# Mutating a minibinder against an inorganic diphosphatase

The target is an inorganic diphosphatase from Myxococcota.

Target sequence: MSEIPFPAGLPNEPEVLIESPRGSVVKRRADGGVDFISPLPCPYNYGCIPGMDSGDGDPLDVVVLGPRLRRGARVRVPVVGVIGFLDAGCADPKVICSPRPLSRADRVGLAAFFHVYAFFKRGLHRARGRQTGATRYVGWLSGVTDGPA

Starting binder: MSEEERDRKQARLLKLALEFTAEEESPDAQEEAMKEYFKILGEIDSEEEFKKQLKKMDEIFKNDPKLYKIFKKAQ

This is the structural model for those sequences.
Amino acid sequence: MSEIPFPAGLPNEPEVLIESPRGSVVKRRADGGVDFISPLPCPYNYGCIPGMDSGDGDPLDVVVLGPRLRRGARVRVPVVGVIGFLDAGCADPKVICSPRPLSRADRVGLAAFFHVYAFFKRGLHRARGRQTGATRYVGWLSGVTDGPA
Amino acid sequence: MSEEERDRKQARLLKLALEFTAEEESPDAQEEAMKEYFKILGEIDSEEEFKKQLKKMDEIFKNDPKLYKIFKKAQ
Repeated sequence: MSEIPFPAGLPNEPEVLIESPRGSVVKRRADGGVDFISPLPCPYNYGCIPGMDSGDGDPLDVVVLGPRLRRGARVRVPVVGVIGFLDAGCADPKVICSPRPLSRADRVGLAAFFHVYAFFKRGLHRARGRQTGATRYVGWLSGVTDGPA
Repeated sequence: MSEEERDRKQARLLKLALEFTAEEESPDAQEEAMKEYFKILGEIDSEEEFKKQLKKMDEIFKNDPKLYKIFKKAQ
């Protein structure tokens, strides 16, 4: 449970840069380059918090629930939780932002998505000879945001 | 297609993916889930995107003989 730390200094309402609009099969990095092509369309907007990293040098990943947002949009949306995820042995926490509190259905859907996402990532790592460490959904992380008042 | 209908189809795709990735499911059930998955995927994506996704699935499944056999049968 504690092998993935809750991101330090995470604001209550971070500015999120949208990299991959809801429904996309291509996950892009902040610079616009292709990070990952998924066989599963992502049901969420996906992006990052510029200026915060996940501890491995990559920007901290964010999922934003709600209506589709365009690539390149910058939005402020409340943090409603952080999901722990491992990618080839590296901590890769996912900040979850939503304009509304998470419902039970939202939590089930997010867990399901990241389980399937991990399955596809493991297959891709295997196909490319990159099988160092676990790739898996870990669960919700305990911690508090450190927002402006 | 309405945004609501697209949302329902995307939720269905996720459930089907859970089914065909579950090791405890029978091969026949996994095949049926994959067939429905491909049908729905073709309804929400352009032909170009659908082909890219199938190519990615081929790459991912190629080193899983059980799922690869099912994947080929579902096409």

All structures and binding outcomes here come from computer predictions, not measurements.

## Side chains on the binder's helices

Round 1 changed E to R at position 3 and F to A at position 61. Predicted affinity was far lower than for the template, the best design so far. Binder E3 had only grazed target R22 and R68, while binder F61 lay against target F119 and F120. Losing that ring or adding charge near two arginines could be responsible, but no reliable complex emerged to show which.

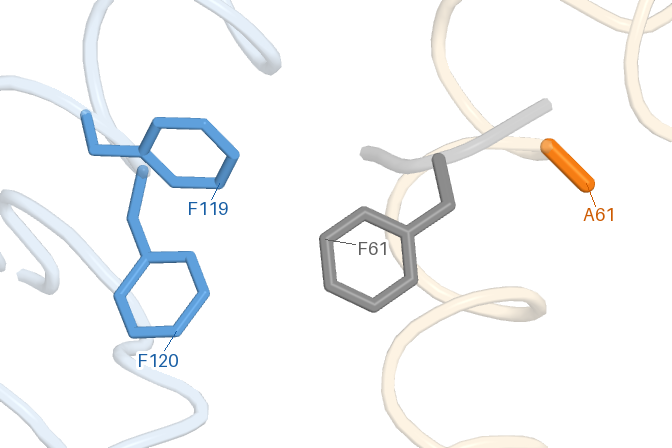
F to A at position 61, overlaid on the template's pose near target F119 and F120, with the old side chain gray, the new one orange and target residues blue. The close-ups each come from a single predicted structure, whose polar contacts are dashed; some don't hold up in repeat predictions, and the text doesn't count them.

Round 2, L to Y at position 13 with L to R at position 14, was predicted to impair binding severely. In helix 1, binder L13 had touched target P41, and binder L14 had covered target A112, F113 and V116. The variant could not be placed reliably, but these nonpolar surfaces seem ill suited to larger, more polar groups.

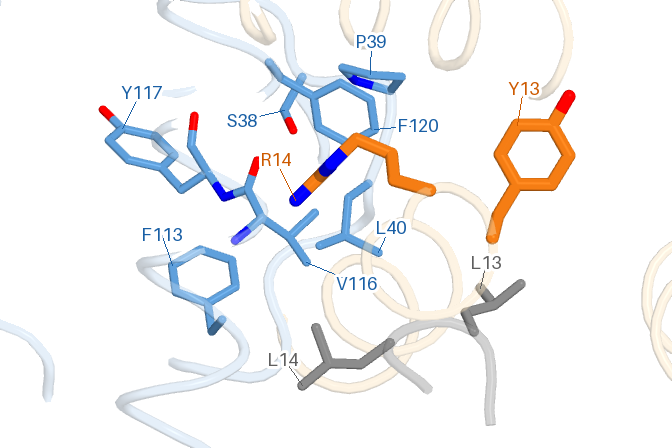
L to Y at position 13 and L to R at position 14, overlaid on the template's pose near target L40, F113 and V116.

Round 3 tried L to E at position 13 alone and gave a large predicted loss. The binding geometry became uncertain, perhaps because a carboxylate would give up water beside target P41 without gaining a partner.

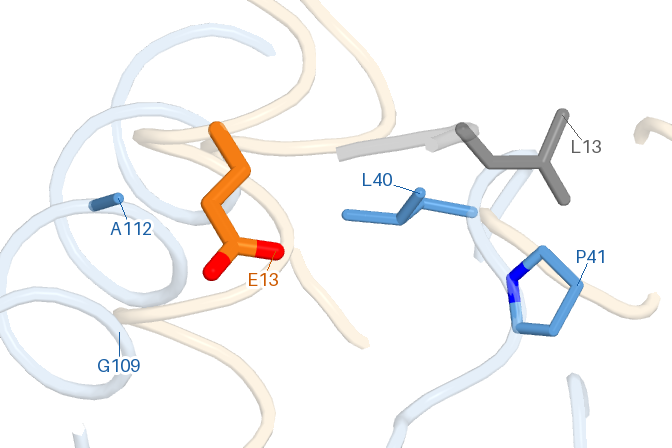
L to E at position 13, overlaid on the template's pose near target L40 and P41.

In round 4, L to E at position 41 was computed to be highly unfavorable. Binder L41, in helix 2, had also rested on target P41. No trustworthy pose remained, again suggesting that this proline needs nonpolar neighbors.

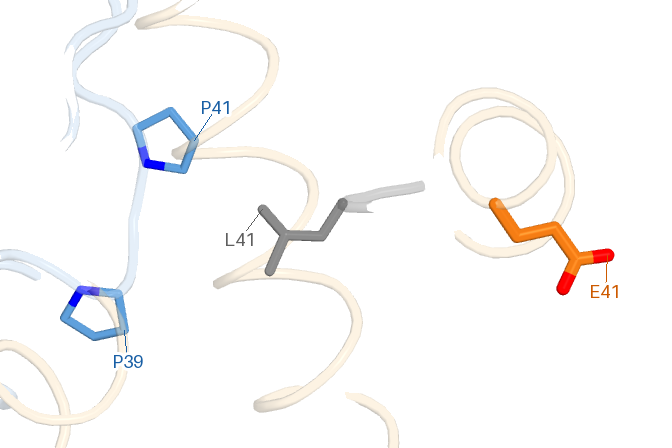
L to E at position 41, overlaid on the template's pose near target P39 and P41.

Round 5 paired L to F at position 14 with K to R at position 56, and the variant was predicted to bind far more weakly. Binder K56, in helix 3, had touched target I37 close to the like charge of target R128. Arginine kept that charge, while phenylalanine added bulk at position 14. The pose was too uncertain to implicate either.

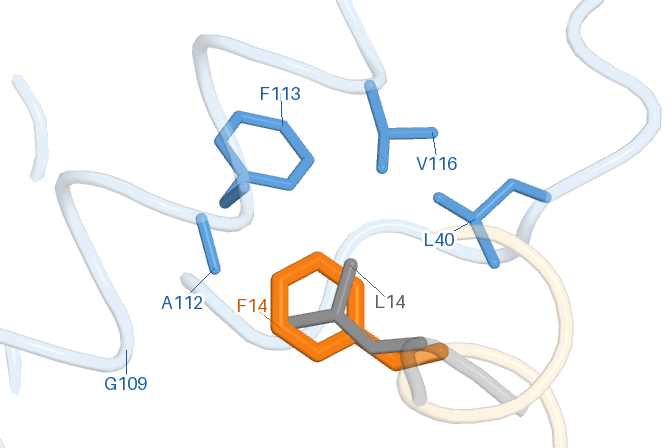
L to F at position 14, with target A112, F113 and V116.

Round 6 combined L to M at position 18 with I to Y at position 60. Predicted affinity fell sharply, leaving no dependable pose. Binder L18 had met target A112 and V116, and binder I60 had fitted against target P39, F120 and G123. Tyrosine may have crowded that site, though methionine could also have contributed.

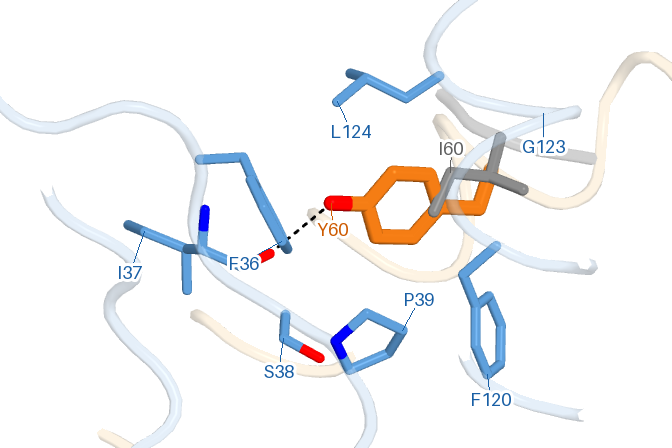
I to Y at position 60, with target P39, F120 and G123.

## The target's proline-rich loop and its surroundings

Round 7, E to Y at position 3 with Q to F at position 53, was predicted to impair binding. Binder Y3 reached target R68. Binder F53 kept the glutamine's contact with target P39 but lost its hydrogen bond to that backbone and its contact with target V25. Binder M57 also gained target F120, while binder Y37 left target L40. The new packing apparently did not repay these losses.

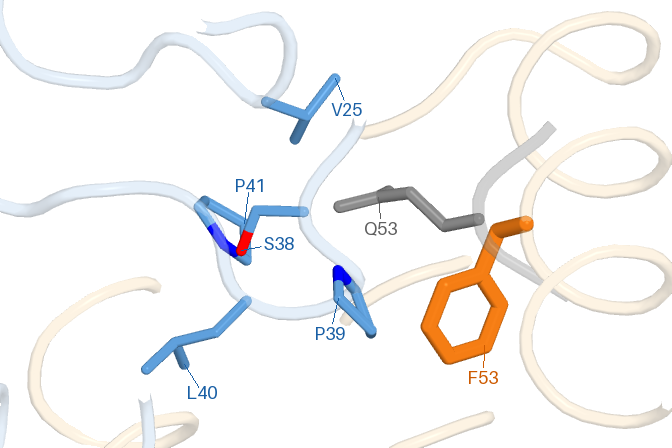
Q to F at position 53, with target V25 and P39.

For round 8, Y to F at position 37 brought a steep predicted loss. Binder Y37 had touched target L40 and hydrogen-bonded to the backbone of target P39. Although the new pose was unreliable, phenylalanine lacks only the hydroxyl, so that bond probably mattered.

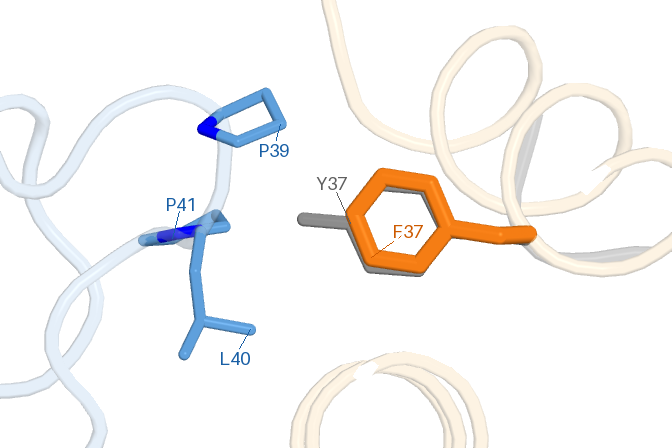
Y to F at position 37, with target P39, L40 and P41.

Round 9 tested L to F at position 14 by itself, and predicted affinity was far lower, again without a credible pose. This mutation could thus account for round 5 on its own. Target A112, F113 and V116 seem to require leucine's shape as well as its hydrophobicity.

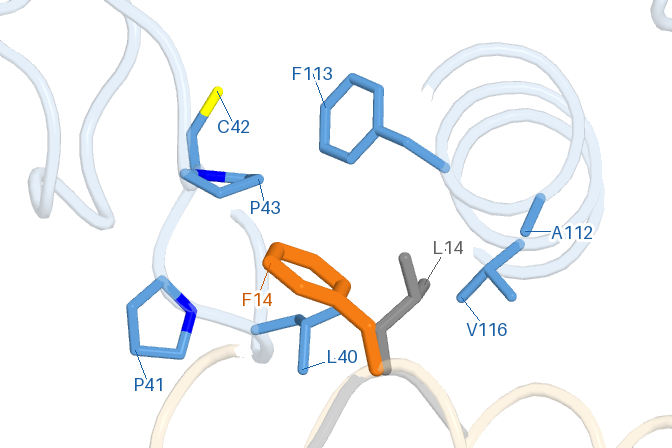
L to F at position 14, with target L40, A112, F113 and V116.

Round 10 changed Q to I at position 10 and produced a large predicted gain. Binder Q10, in helix 1, had merely skimmed target G23, P41 and P43. Isoleucine packed against both prolines, plausibly burying their rings better than a polar amide could. Binder E3 also met target R68 and binder R6 hydrogen-bonded to the backbone of target G23, although binder Q53 lost its bond to target P39. This variant became the template.

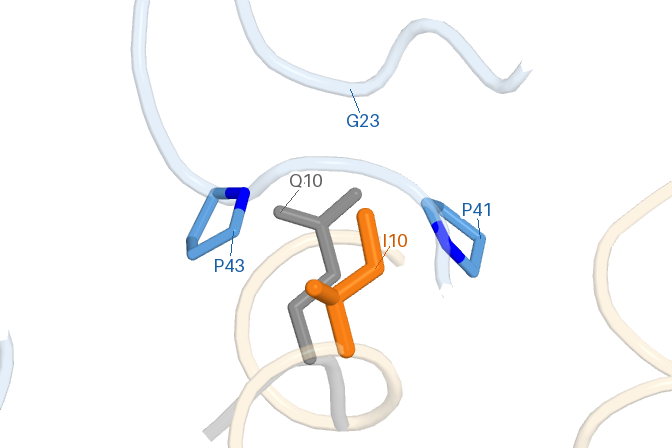
Q to I at position 10, with target G23, P41 and P43.

Round 11, K to Q at position 52 with M to S at position 57, was computed to be strongly unfavorable. In helix 3, binder K52 had scarcely reached target I37, whereas binder M57 had lain on target P39. Small, polar serine may have left that proline uncovered, but the pairing and an uncertain pose kept this tentative.

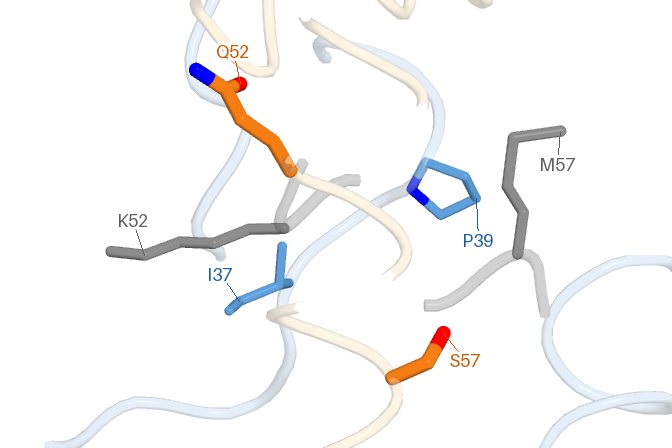
M to S at position 57 and K to Q at position 52, overlaid on the template's pose near target I37 and P39.

In round 12, L to E at position 14 with K to R at position 62 was predicted to weaken binding greatly. No convincing complex formed in the model. Binder K62 had hardly contacted target A127, so the likelier cause was replacing binder L14, whose hydrophobic site had accepted none of the substitutes tried.

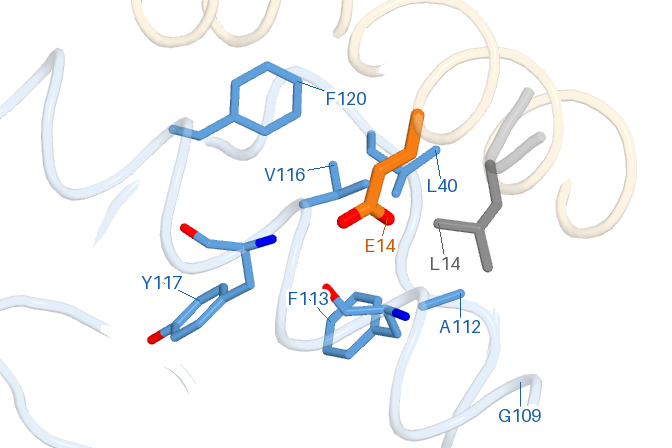
L to E at position 14, overlaid on the template's pose near target A112, F113 and V116.

Round 13 changed D to H at position 45 and K to M at position 56. The variant was predicted to bind more tightly. Binder D45, in a loop, had only brushed target V25 and P41, while histidine settled against V25. Binder M56 exchanged the lysine's contact with target I37 for target F36 and P39 and removed a positive charge near target R128. Binder E3 lost touch with target R68, binder R6 moved away from that like charge, and binder Q53 left target V25. Better packing and less repulsion may both have helped, and the two mutations entered the template together.

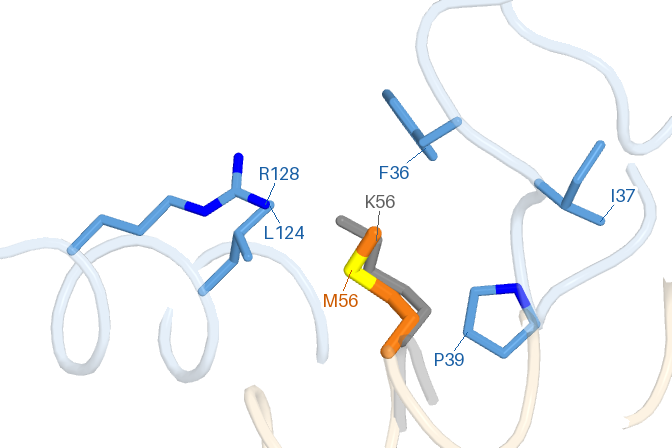
K to M at position 56, with target F36, I37, P39 and R128.

## The binder's third helix and adjoining loop

Round 14 tried M to Q at position 57, which lowered predicted affinity. Glutamine still touched target P39 and added a hydrogen bond to its backbone, while binder I44 gained target P41 and binder F61 regained target F119. These contacts do not explain the loss, though burying a polar group may have carried a cost.

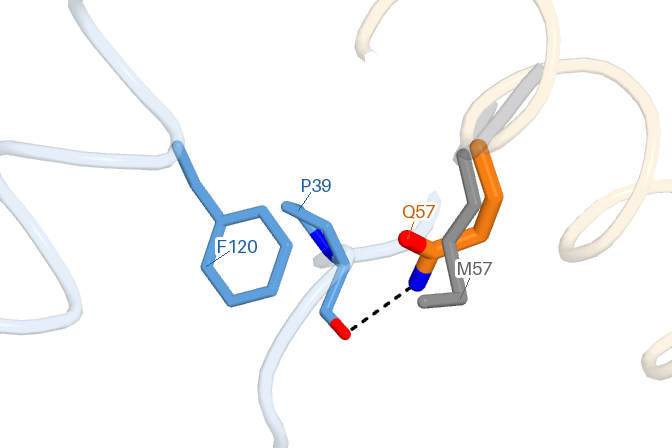
M to Q at position 57, with target P39 and F120.

In round 15, E to A at position 59 left predicted affinity about unchanged, and the template was kept. Binder E59 had touched target L124 and formed a salt bridge with target R128, whereas alanine only grazed target A127. Binder I60 lost target L124, binder F61 regained target F119, and binder R6 approached target R68. The salt bridge seemed dispensable, as solvent-exposed ones often are.

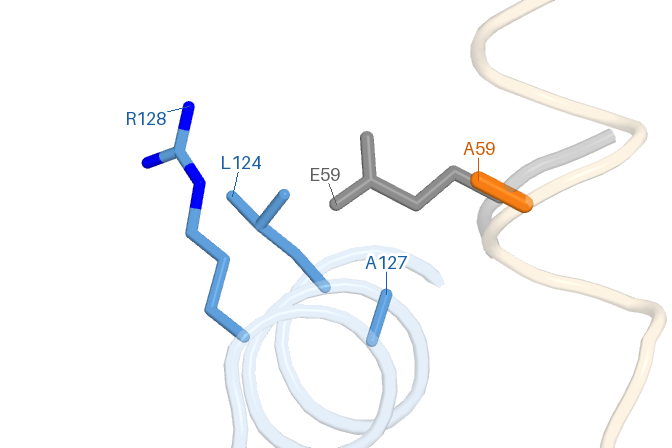
E to A at position 59, with target L124, A127 and R128.

Round 16, M to Y at position 57 with E to F at position 59, was computed to be unfavorable. Binder Y57 contacted target P39 and F120 and hydrogen-bonded to the P39 backbone. Binder F59 traded the salt bridge for packing against target L124, A127 and R128, and binder Q53 swapped packing on target P39 for a backbone hydrogen bond. The contacts offer no clear cause, though every replacement for binder M57 had introduced a polar group.

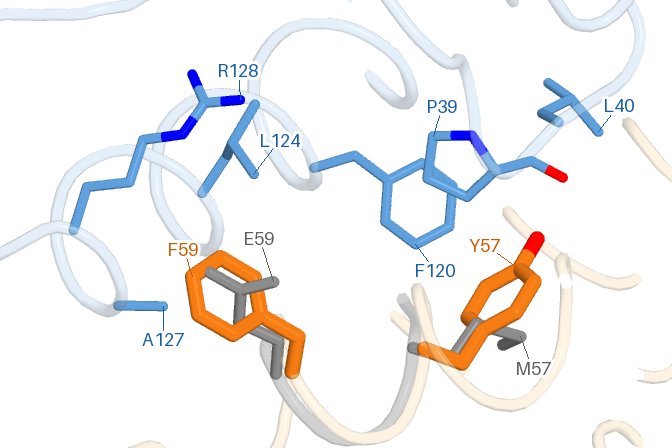
E to F at position 59 and M to Y at position 57, with target P39, F120, L124 and R128.

Round 17 combined E to R at position 59 with I to T at position 60, for a large predicted loss. Binder R59 lost the salt bridge and made only glancing contact with target G123 and A127. Binder T60 touched target F119 and F120 but gave up the isoleucine's hold on G123 and L124. Binder H45 left target V25, while binder L14 and F61 gained target L40 and F119, respectively. Since alanine had been tolerated at position 59, the threonine or the added positive charge was a likelier cause than the missing bridge.

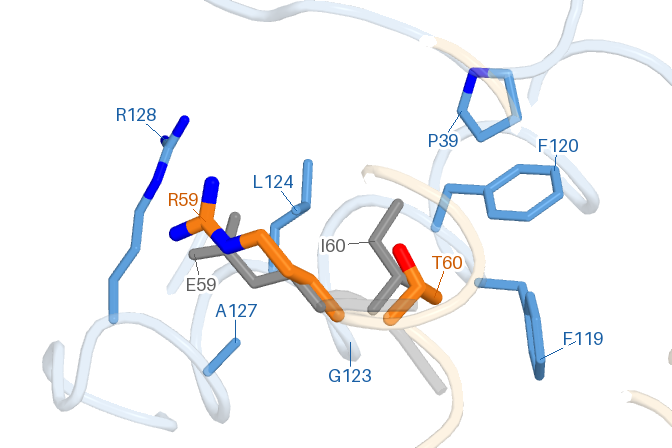
I to T at position 60 and E to R at position 59, with target F120, G123, L124 and R128.

Round 18, N to F at position 63, was computed to be roughly neutral and was not kept. This loop residue extended its contact from target R126 to A127, and binder F61 regained target F119. Those additions may have been offset by binder E59 losing its salt bridge and binder I60 leaving target L124.

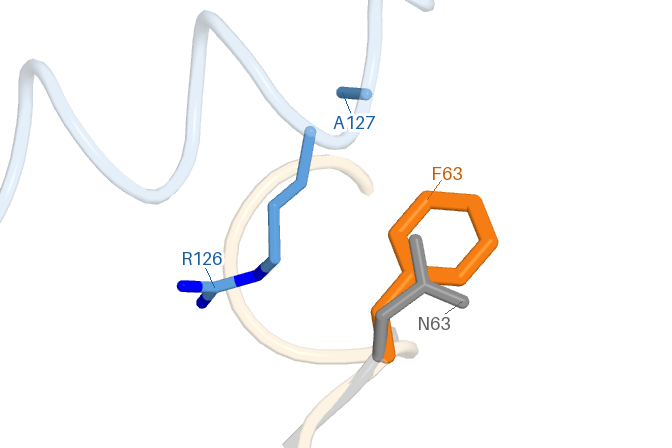
N to F at position 63, with target R126 and A127.

## What the target wants from a binder

The best design came from round 13, carrying Q to I at position 10, D to H at position 45 and K to M at position 56. Its interface was modelled with confidence, and its predicted affinity was far higher than at the start.

Final binder: MSEEERDRKIARLLKLALEFTAEEESPDAQEEAMKEYFKILGEIHSEEEFKKQLKMMDEIFKNDPKLYKIFKKAQ

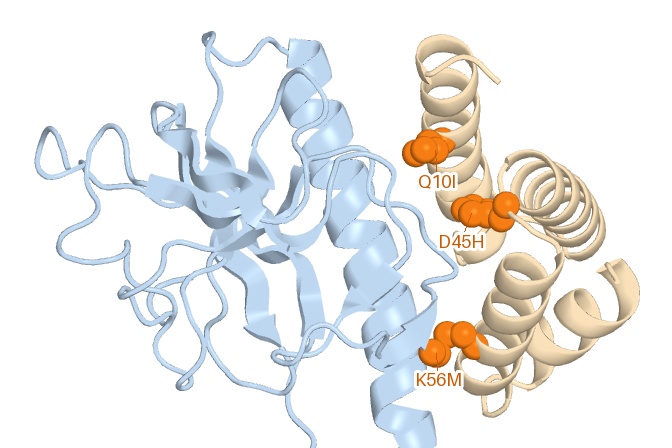
The whole final complex, with the target pale blue, the binder pale orange and side chains that differ from the start as orange spheres.

The predictions favor closely fitted nonpolar side chains on two target surfaces. Along the loop from target P39 to P43, they favor binder I10, L13, L41 and M57, with the hydroxyl of binder Y37 bonding to the backbone. Binder H45 and M56, supported only as a pair, extend this coverage to target V25 and F36. Along the target helix from A112 to L124, they favor leucine at binder position 14 and, less certainly because these were changed only in pairs, binder L18, I60 and F61.

Binder positions 59 and 63 appear more forgiving. The predictions argue against charge at binder positions 13, 14 and 41, an aromatic ring at 14 and polar groups at 57, and they show that extra contacts alone need not raise computed affinity.